The starting design is a 68-residue minibinder whose two helices lie against a DNA alkylation repair protein from a Thermoprotei archaeon, possibly a single domain of it. All structures and outcomes here are computed, and none has been checked by experiment.

Target: MGIALRVIVNLARQNRREVFQLLKEWTSSNNKWVRRRAMASIATYIRAKPDDAEYCLKIVENLMEEEDKNVRKAVAWALREISKRDPEAVYNFLIKYASSQNRNTKWIVRSDSRKLPKNLKIKT

Starting design: SSSSEEAILGLIKYFKRVTEKVLSEAGEASDKSGGGSSDEVERRAERRMERELEAPASPIDRLLDELQ

Computed backbone of the complex, before any changes:
Amino acid sequence: MGIALRVIVNLARQNRREVFQLLKEWTSSNNKWVRRRAMASIATYIRAKPDDAEYCLKIVENLMEEEDKNVRKAVAWALREISKRDPEAVYNFLIKYASSQNRNTKWIVRSDSRKLPKNLKIKT
Amino acid sequence: SSSSEEAILGLIKYFKRVTEKVLSEAGEASDKSGGGSSDEVERRAERRMERELEAPASPIDRLLDELQ
């Protein structure tokens, strides 16, 4: 794990609200590398704070229609890391998108639903 | 306290500025050279971030203690 990701996770431990506001702002950036960094930060943060899945999912939801392939893969990665700690939270999050017509959203839901426990599978 | 909270807010603002600068420059380099892999762009950005955050003038010394 790189130093920059360690720094933002440490800052979030000291002031979660302000760091998560920054991450939310980053999900609206025109720079795809900034949007990707928001997801990498979430994927790293949840490992340190496994009880914070709902806070993390509030940030991830902003990118559920992400059009850049590399950013969309980072969204899937963040959801997978969250599901390792709180599979029910991710299941409840993804079912809200099960009937979505957006192809990028469909891709994310399908990618992460394959990683959920059998009793939490999303029917497609 | 408000003094401690202000210090953390300052560090968050500094970190935001450095991150956005580095990723803006990394994105421009990638576009001009025909695009490196996503992993390569991130690795270059991480090395650049490390140099900026560890610089003598960087205000992130307290967090660097925690990072070892």

On the binder's first helix, I12 and F15 meet a nonpolar target patch that includes V7, I8, L11 and V19, while L23 rests against target W33, V34 and R37. On the second, E42 and E46 pair with target arginines, and I60 and L63 reach back to the nonpolar patch. Each variant makes replacements in the working design, the best binder so far, and is compared with it.

E5W with I8L: keep or toss?

Prediction: Toss; binding worsens. Binder E5 only grazes target N15 and R17, and the tryptophan finds no lasting partner. L8 keeps the isoleucine's contact with target Q14 and adds N15, but binder L11 and L67 lose contacts. Neither replacement can be blamed separately.

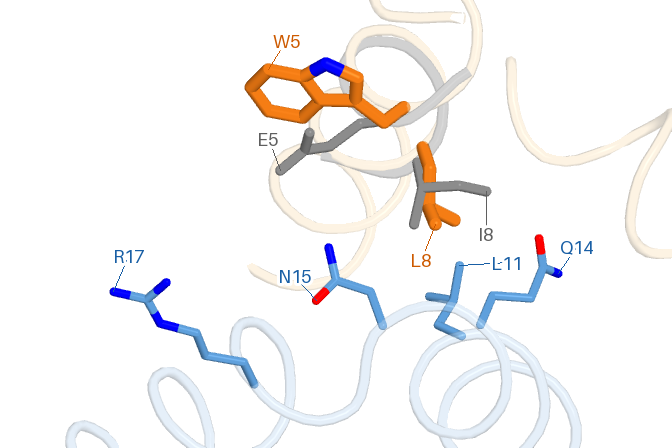
I8L and E5W near target L11, Q14, N15 and R17, with old side chains gray, new ones orange and target residues blue. Each close-up shows one of several predicted models, with close polar atoms joined by dashes; the text follows the consensus of the predictions, so the two can differ.

How would you characterise the impact of G27L, S30D and A57S on the bound state?

Prediction: It is stabilised. Binder G27 hardly reaches target W33, whereas leucine lies against both N31 and W33. Position 30, previously unengaged, now meets W33 and forms a salt bridge with target K32. Position 57 stays out of contact. Covering the tryptophan and pairing with the lysine plausibly explain the gain, and all three replacements enter the working design.

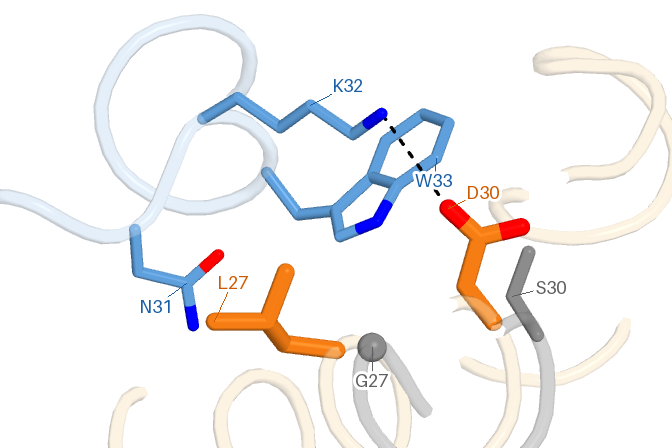
G27L and S30D beside target N31, K32 and W33.

If the working design acquires M49Q, I60V and D61E, which way does binding move?

Prediction: Probably nowhere. On the second helix, Q49 retains the methionine's contact with target A4 and adds a hydrogen bond to R37. The shorter V60 lets go of target V7, position 61 still has no partner, and binder E46 loses its hydrogen bonds to the target backbone. Gains and losses may cancel, and the working design stands.

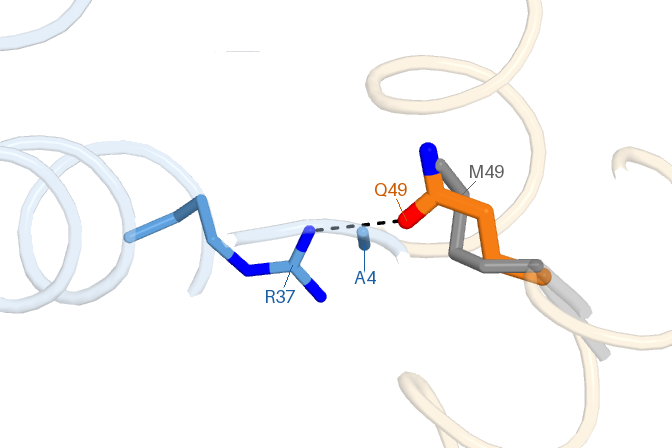
M49Q beside target A4 and R37.

After M49Q and S58R, does binding go down?

Prediction: Yes, it goes down. Q49 again bonds to target R37, while R58, like the serine, makes no stable contact. This time binder E46 loses its salt bridge with R37, and binder L11 and L63 lose contacts too. The new hydrogen bond may be a poor exchange for that charge pair.

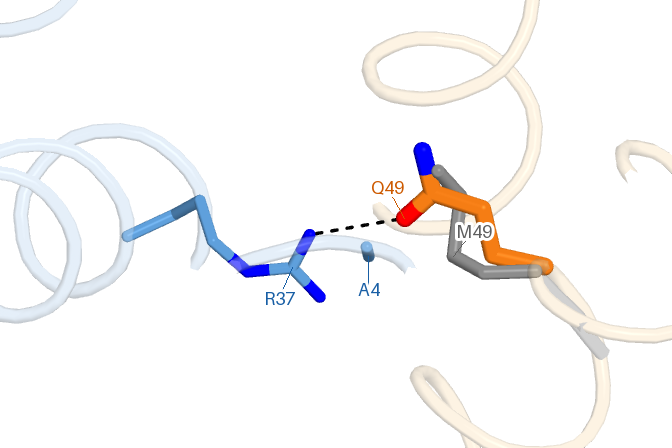
M49Q with target A4 and R37.

Should G36E, E42N and E46M be kept or tossed?

Prediction: Tossed; binding weakens. Binder loop position 36 stays clear of the target. N42 offers a hydrogen bond to target R36 where glutamate paired with both R36 and R37. M46 touches R37 but gives up the salt bridge and the hydrogen bonds to the backbone of target I3 and A4. Removing negative charge opposite the arginines is the likely cost.

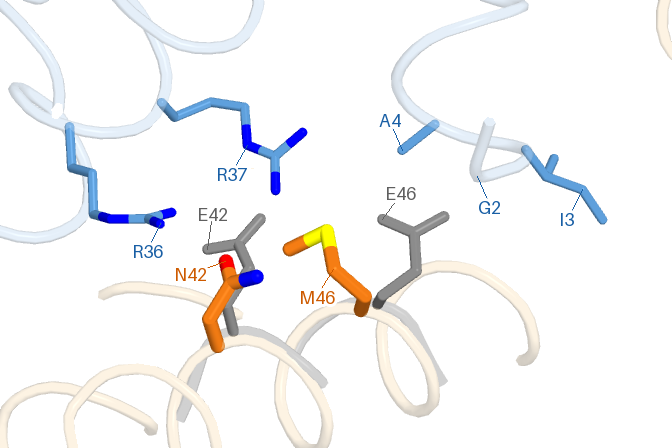
E46M and E42N facing target G2, I3, A4, R36 and R37.

What do L9Y and E20F do to the bound state?

Prediction: They strongly destabilise it. Y9 meets target E18 as leucine did. F20 lies against target W26 and V34, removing an unfavorable approach to E25 but also the glutamate's hydrogen bond to W26. That bond may matter, or the rings may fit poorly; the contacts do not explain so large a drop.

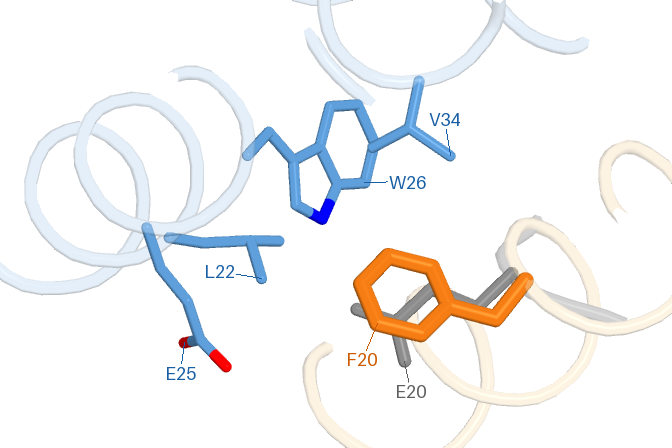
E20F among target L22, E25, W26 and V34.

Suppose the working design takes on A26G, D30E and E46I. Where does binding head?

Prediction: Downward, most likely. Position 26 skims target W33 either way, and E30 preserves the aspartate's contacts with K32 and W33. I46 only brushes target R37 and can supply neither the salt bridge nor the backbone hydrogen bonds. This looks like the main loss, though glycine may also loosen the first helix.

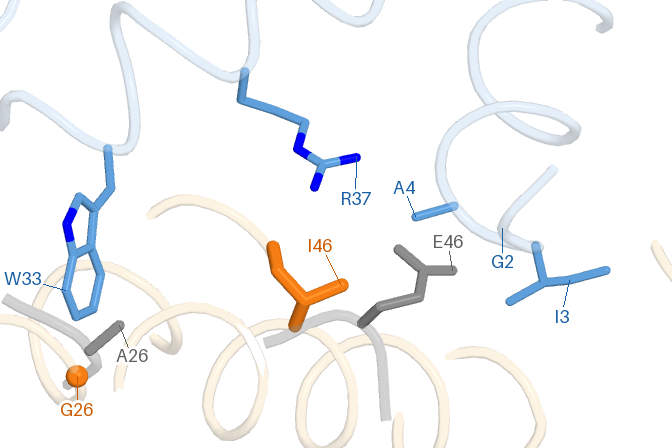
E46I and A26G with target G2, I3, A4, W33 and R37.

Does binding fall after T19W, E46F and I60A?

Prediction: Yes, sharply, and the variant has no reliable placement on the target. Beforehand, binder T19 sits against target W26, E46 pairs with R37, and I60 covers V7. Two bulky rings and a shortened side chain could disturb all of these sites, but their effects cannot be separated.

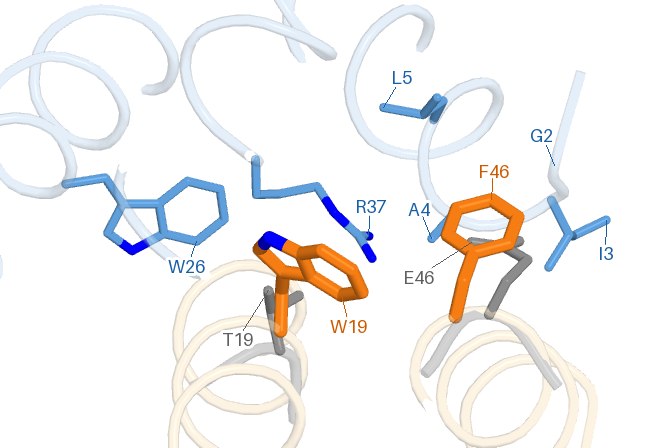
E46F and T19W, laid onto the earlier design's pose, near target I3, A4, W26 and R37.

F15V, L23M and L27F: keep or toss?

Prediction: Toss; binding declines. M23 and F27 retain the leucines' contacts around target N31 and W33. Binder F15, however, spans target A4, V7, I8 and L11, and valine reaches only L11. Leaving that nonpolar patch underfilled is the most plausible cause.

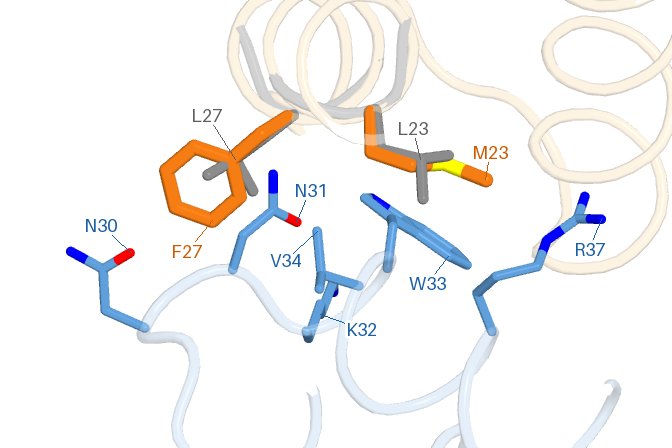
L23M and L27F beside target N31, W33, V34 and R37.

How does the bound state respond to L23V and L63F?

Prediction: It is greatly destabilised. V23 still touches target W33 and V34 but loses R37 and the backbone hydrogen bond to N31. F63 meets target N10 and L11, as leucine did. Valine, branched close to the backbone, may sit awkwardly in this helix, though crowding by the phenylalanine is also possible.

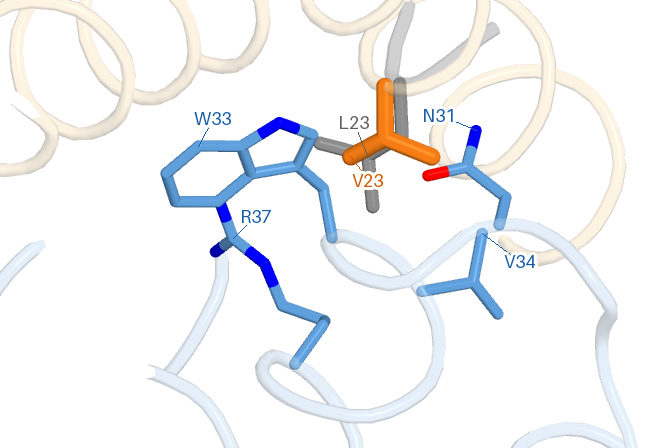
L23V with target N31, W33, V34 and R37.

With E46Y, E50H and Q68D in place, which direction would binding take?

Prediction: Probably downward. Y46 lies against target I3, L5 and R37 but lacks the glutamate's polar bonds, and binder E42 also loses its salt bridge to R37. H50 keeps the contact with target I3, while the binder's last residue only shifts a glancing touch from R6 to Q14. Aromatic contact seems not to compensate for leaving R37 unpaired.

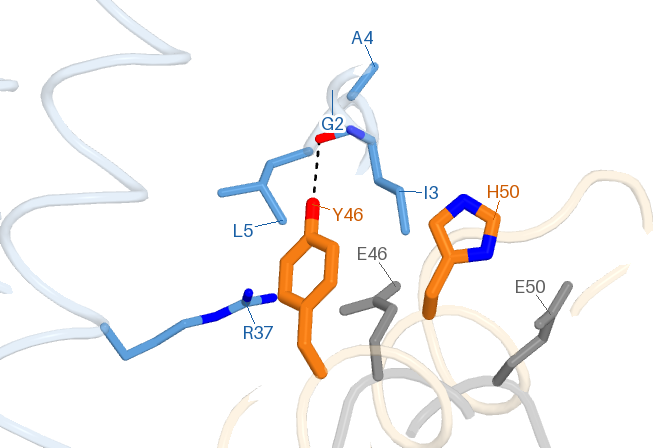
E46Y and E50H near target G2, I3, A4, L5 and R37.

Is binding lower after I12L and K16P?

Prediction: Yes, far lower, with no dependable bound arrangement. In the working design, I12 meets target L11 and V19, and K16 lies along L22 and pairs with E25. Proline removes that charge and cannot donate a helical backbone hydrogen bond, making it the likelier culprit, although I12L is not tested alone.

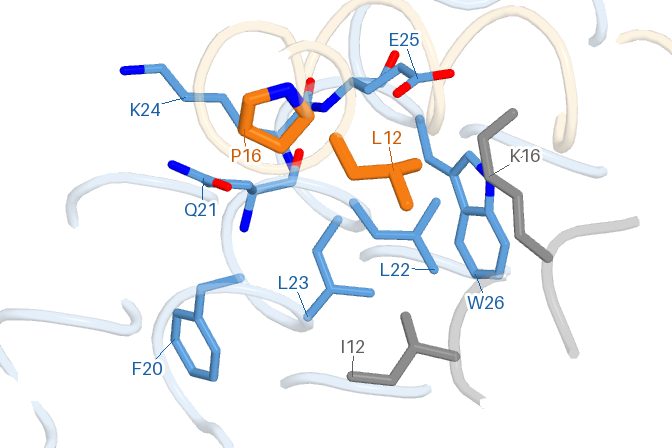
I12L and K16P, laid onto the earlier design's pose, near target L22, E25 and W26.

Keep E42D and A45G, or toss them?

Prediction: Toss; binding worsens greatly. The shorter D42 still pairs with target R36 but no longer with R37. G45 loses the alanine's faint contact with R37, and binder E46 loses its hydrogen bond to the backbone of target A4. Both new residues favor helices less than those they replace, which may compound the lost reach.

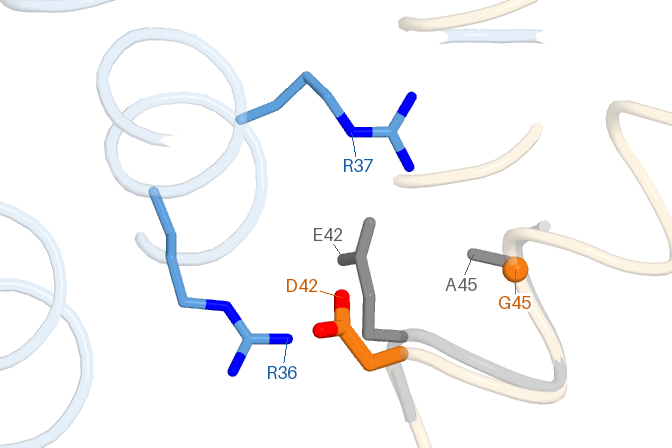
E42D and A45G opposite target R36 and R37.

What is the effect of L23P and E42D on the bound state?

Prediction: It is severely destabilised, and no trustworthy pose emerges. Proline probably distorts the first helix just where L23 bonds to target N31 and nestles against W33 and V34. Aspartate again shortens the side chain that paired with target R36 and R37, so both may contribute.

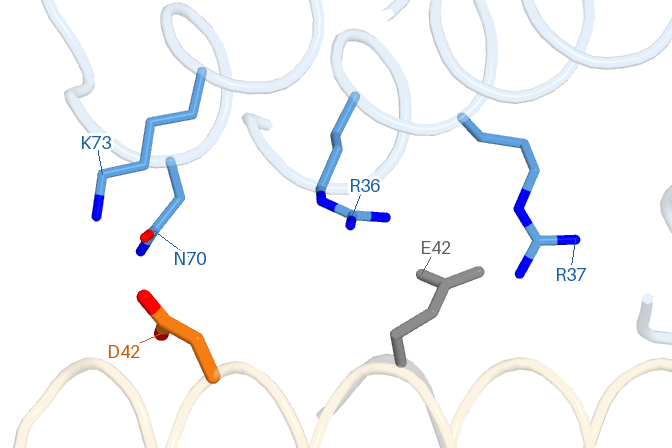
E42D, laid onto the earlier design's pose, with target R36, R37, N70 and K73.

If the working design gains L23A and S58R, which way does binding go?

Prediction: Upward, most likely. A23 keeps the backbone hydrogen bond to target N31 but gives up the leucine's contacts with W33, V34 and R37, and the binder shifts. R58 now touches target I3, which serine did not, and binder D39 and E42 form salt bridges with target K73. Since S58R made no contact in its earlier variant, the small, helix-friendly alanine may be what permits this new seating. Both replacements join the working design.

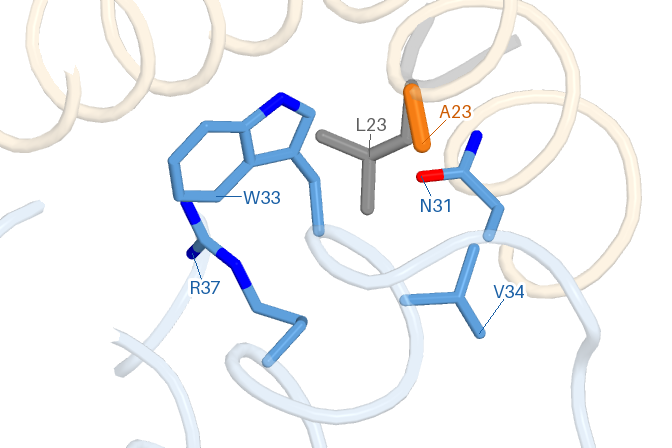
L23A beside target N31, W33, V34 and R37.

Following G36E, D61E and Q68N, does binding drop?

Prediction: Yes, it drops. In the shifted pose, binder D61 touches target I3 and pairs with R6, and glutamate does the same. Position 36 remains unengaged, and N68 just brushes target Q14. The loss may be indirect, since binder E42 parts from target K73, S38 loses a hydrogen bond to N70, and V41 leaves W33.

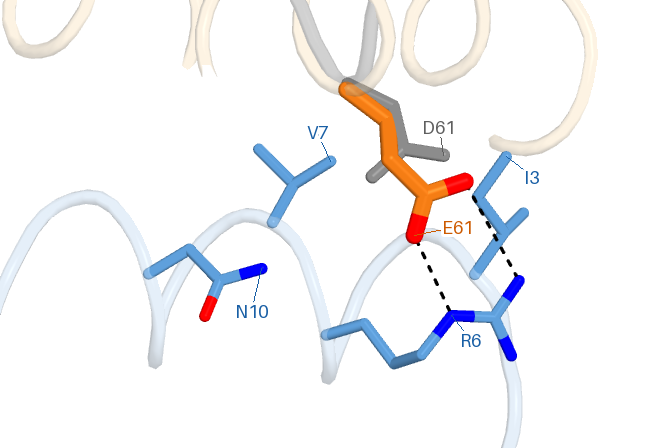
D61E with target I3, R6, V7 and N10.

L9Y, M49R and E50D: worth keeping, or better tossed?

Prediction: Toss; binding falls steeply, and the binder cannot be placed with confidence. In the working design, M49 lies against target R37 and E50 pairs with it. Arginine would bring like charge to that spot while aspartate shortens the acidic partner. Tyrosine at position 9, opposite target E18, has now featured in two large losses and may share the blame.

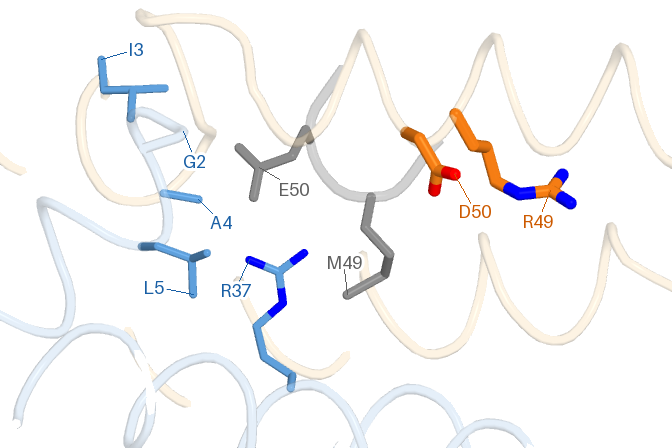
E50D and M49R, laid onto the earlier design's pose, near target I3, A4 and R37.

How would you describe the bound state after L9I, E42R and A45V?

Prediction: Essentially unaltered. I9 and V45 preserve contacts with target E18 and W33, respectively. R42 loses the salt bridges to target R36 and K73 and brings like charge near R36, yet it gains contact with W33. Binder K16 and E20 also settle against target W26. The added packing may offset the charge penalty, and the working design is retained.

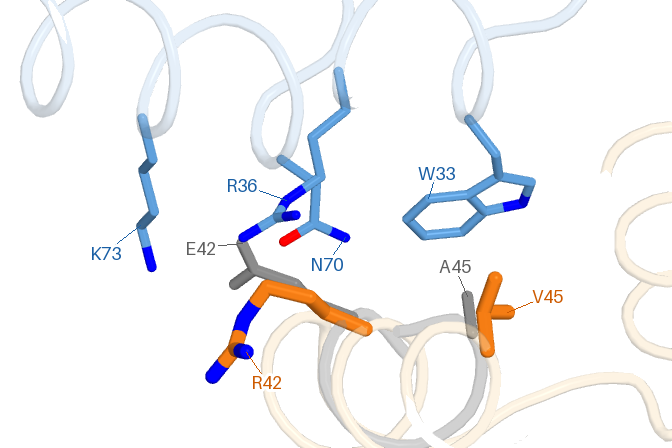
E42R and A45V among target W33, R36, N70 and K73.

Were the working design to acquire D30L and I60V, where would binding move?

Prediction: Far downward, most likely. L30 still touches target W33 but cannot make the aspartate's hydrogen bond to it. V60 keeps target V7 and adds I3. The pose shifts, with binder I12 leaving target V19 and L27 leaving K32. I60V was part of a neutral variant earlier, which points toward D30L, though that was in a different pose.

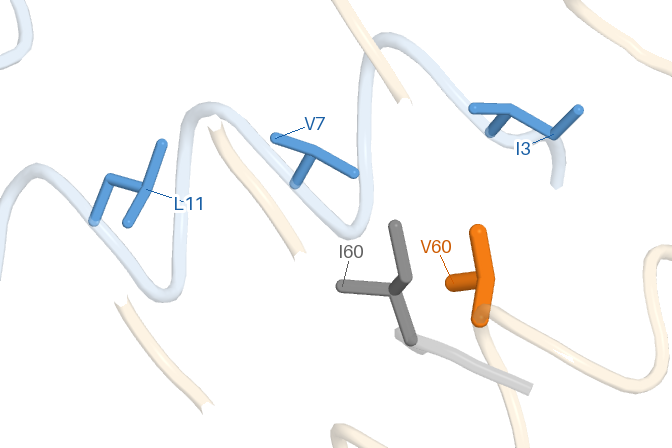
I60V beside target I3, V7 and L11.

The best design overall carries L23A, G27L, S30D, A57S and S58R. Its modelled interface is confident, and it is predicted to bind far better than the starting design.

Final design: SSSSEEAILGLIKYFKRVTEKVASEALEADDKSGGGSSDEVERRAERRMERELEAPSRPIDRLLDELQ

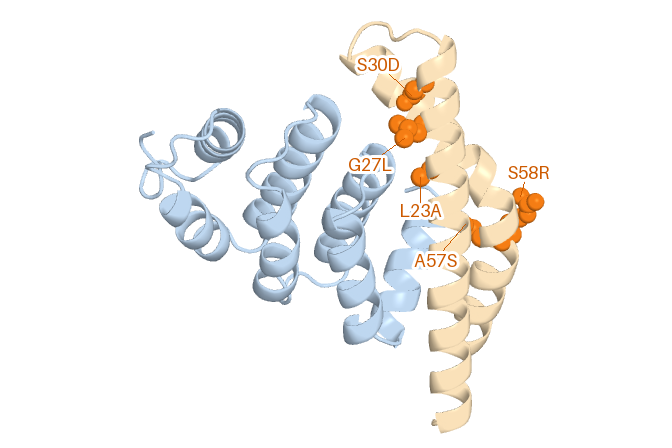
The whole final complex, with the target pale blue, the binder pale orange and side chains that differ from the start as orange spheres.

The predictions favor a binder that covers the target's nonpolar patch around A4, V7, I8, L11 and V19, using a large ring at position 15 and aliphatic side chains at 12 and 60. Binder K16 and E20 supply polar partners for target E25 and W26. Around target N31 and W33, the preferred combination is a small alanine at 23, leucine at 27 and a hydrogen-bonding aspartate at 30, with R58 reaching target I3 at the far end.

The target's basic residues are best met by acids: binder E46 and E50 for R37, E42 and E46 for R36, D39 and E42 for K73, and D61 for R6. Position 46 looks especially demanding, since every variant without its glutamate fares worse, whereas 42 tolerates arginine in one combination. The predictions discourage proline or glycine within the helices, aspartate at 42, a small side chain at 15, tyrosine at 9, and trading polar bonds for nonpolar bulk. Because the replacements come in groups, these preferences for individual positions remain inferences.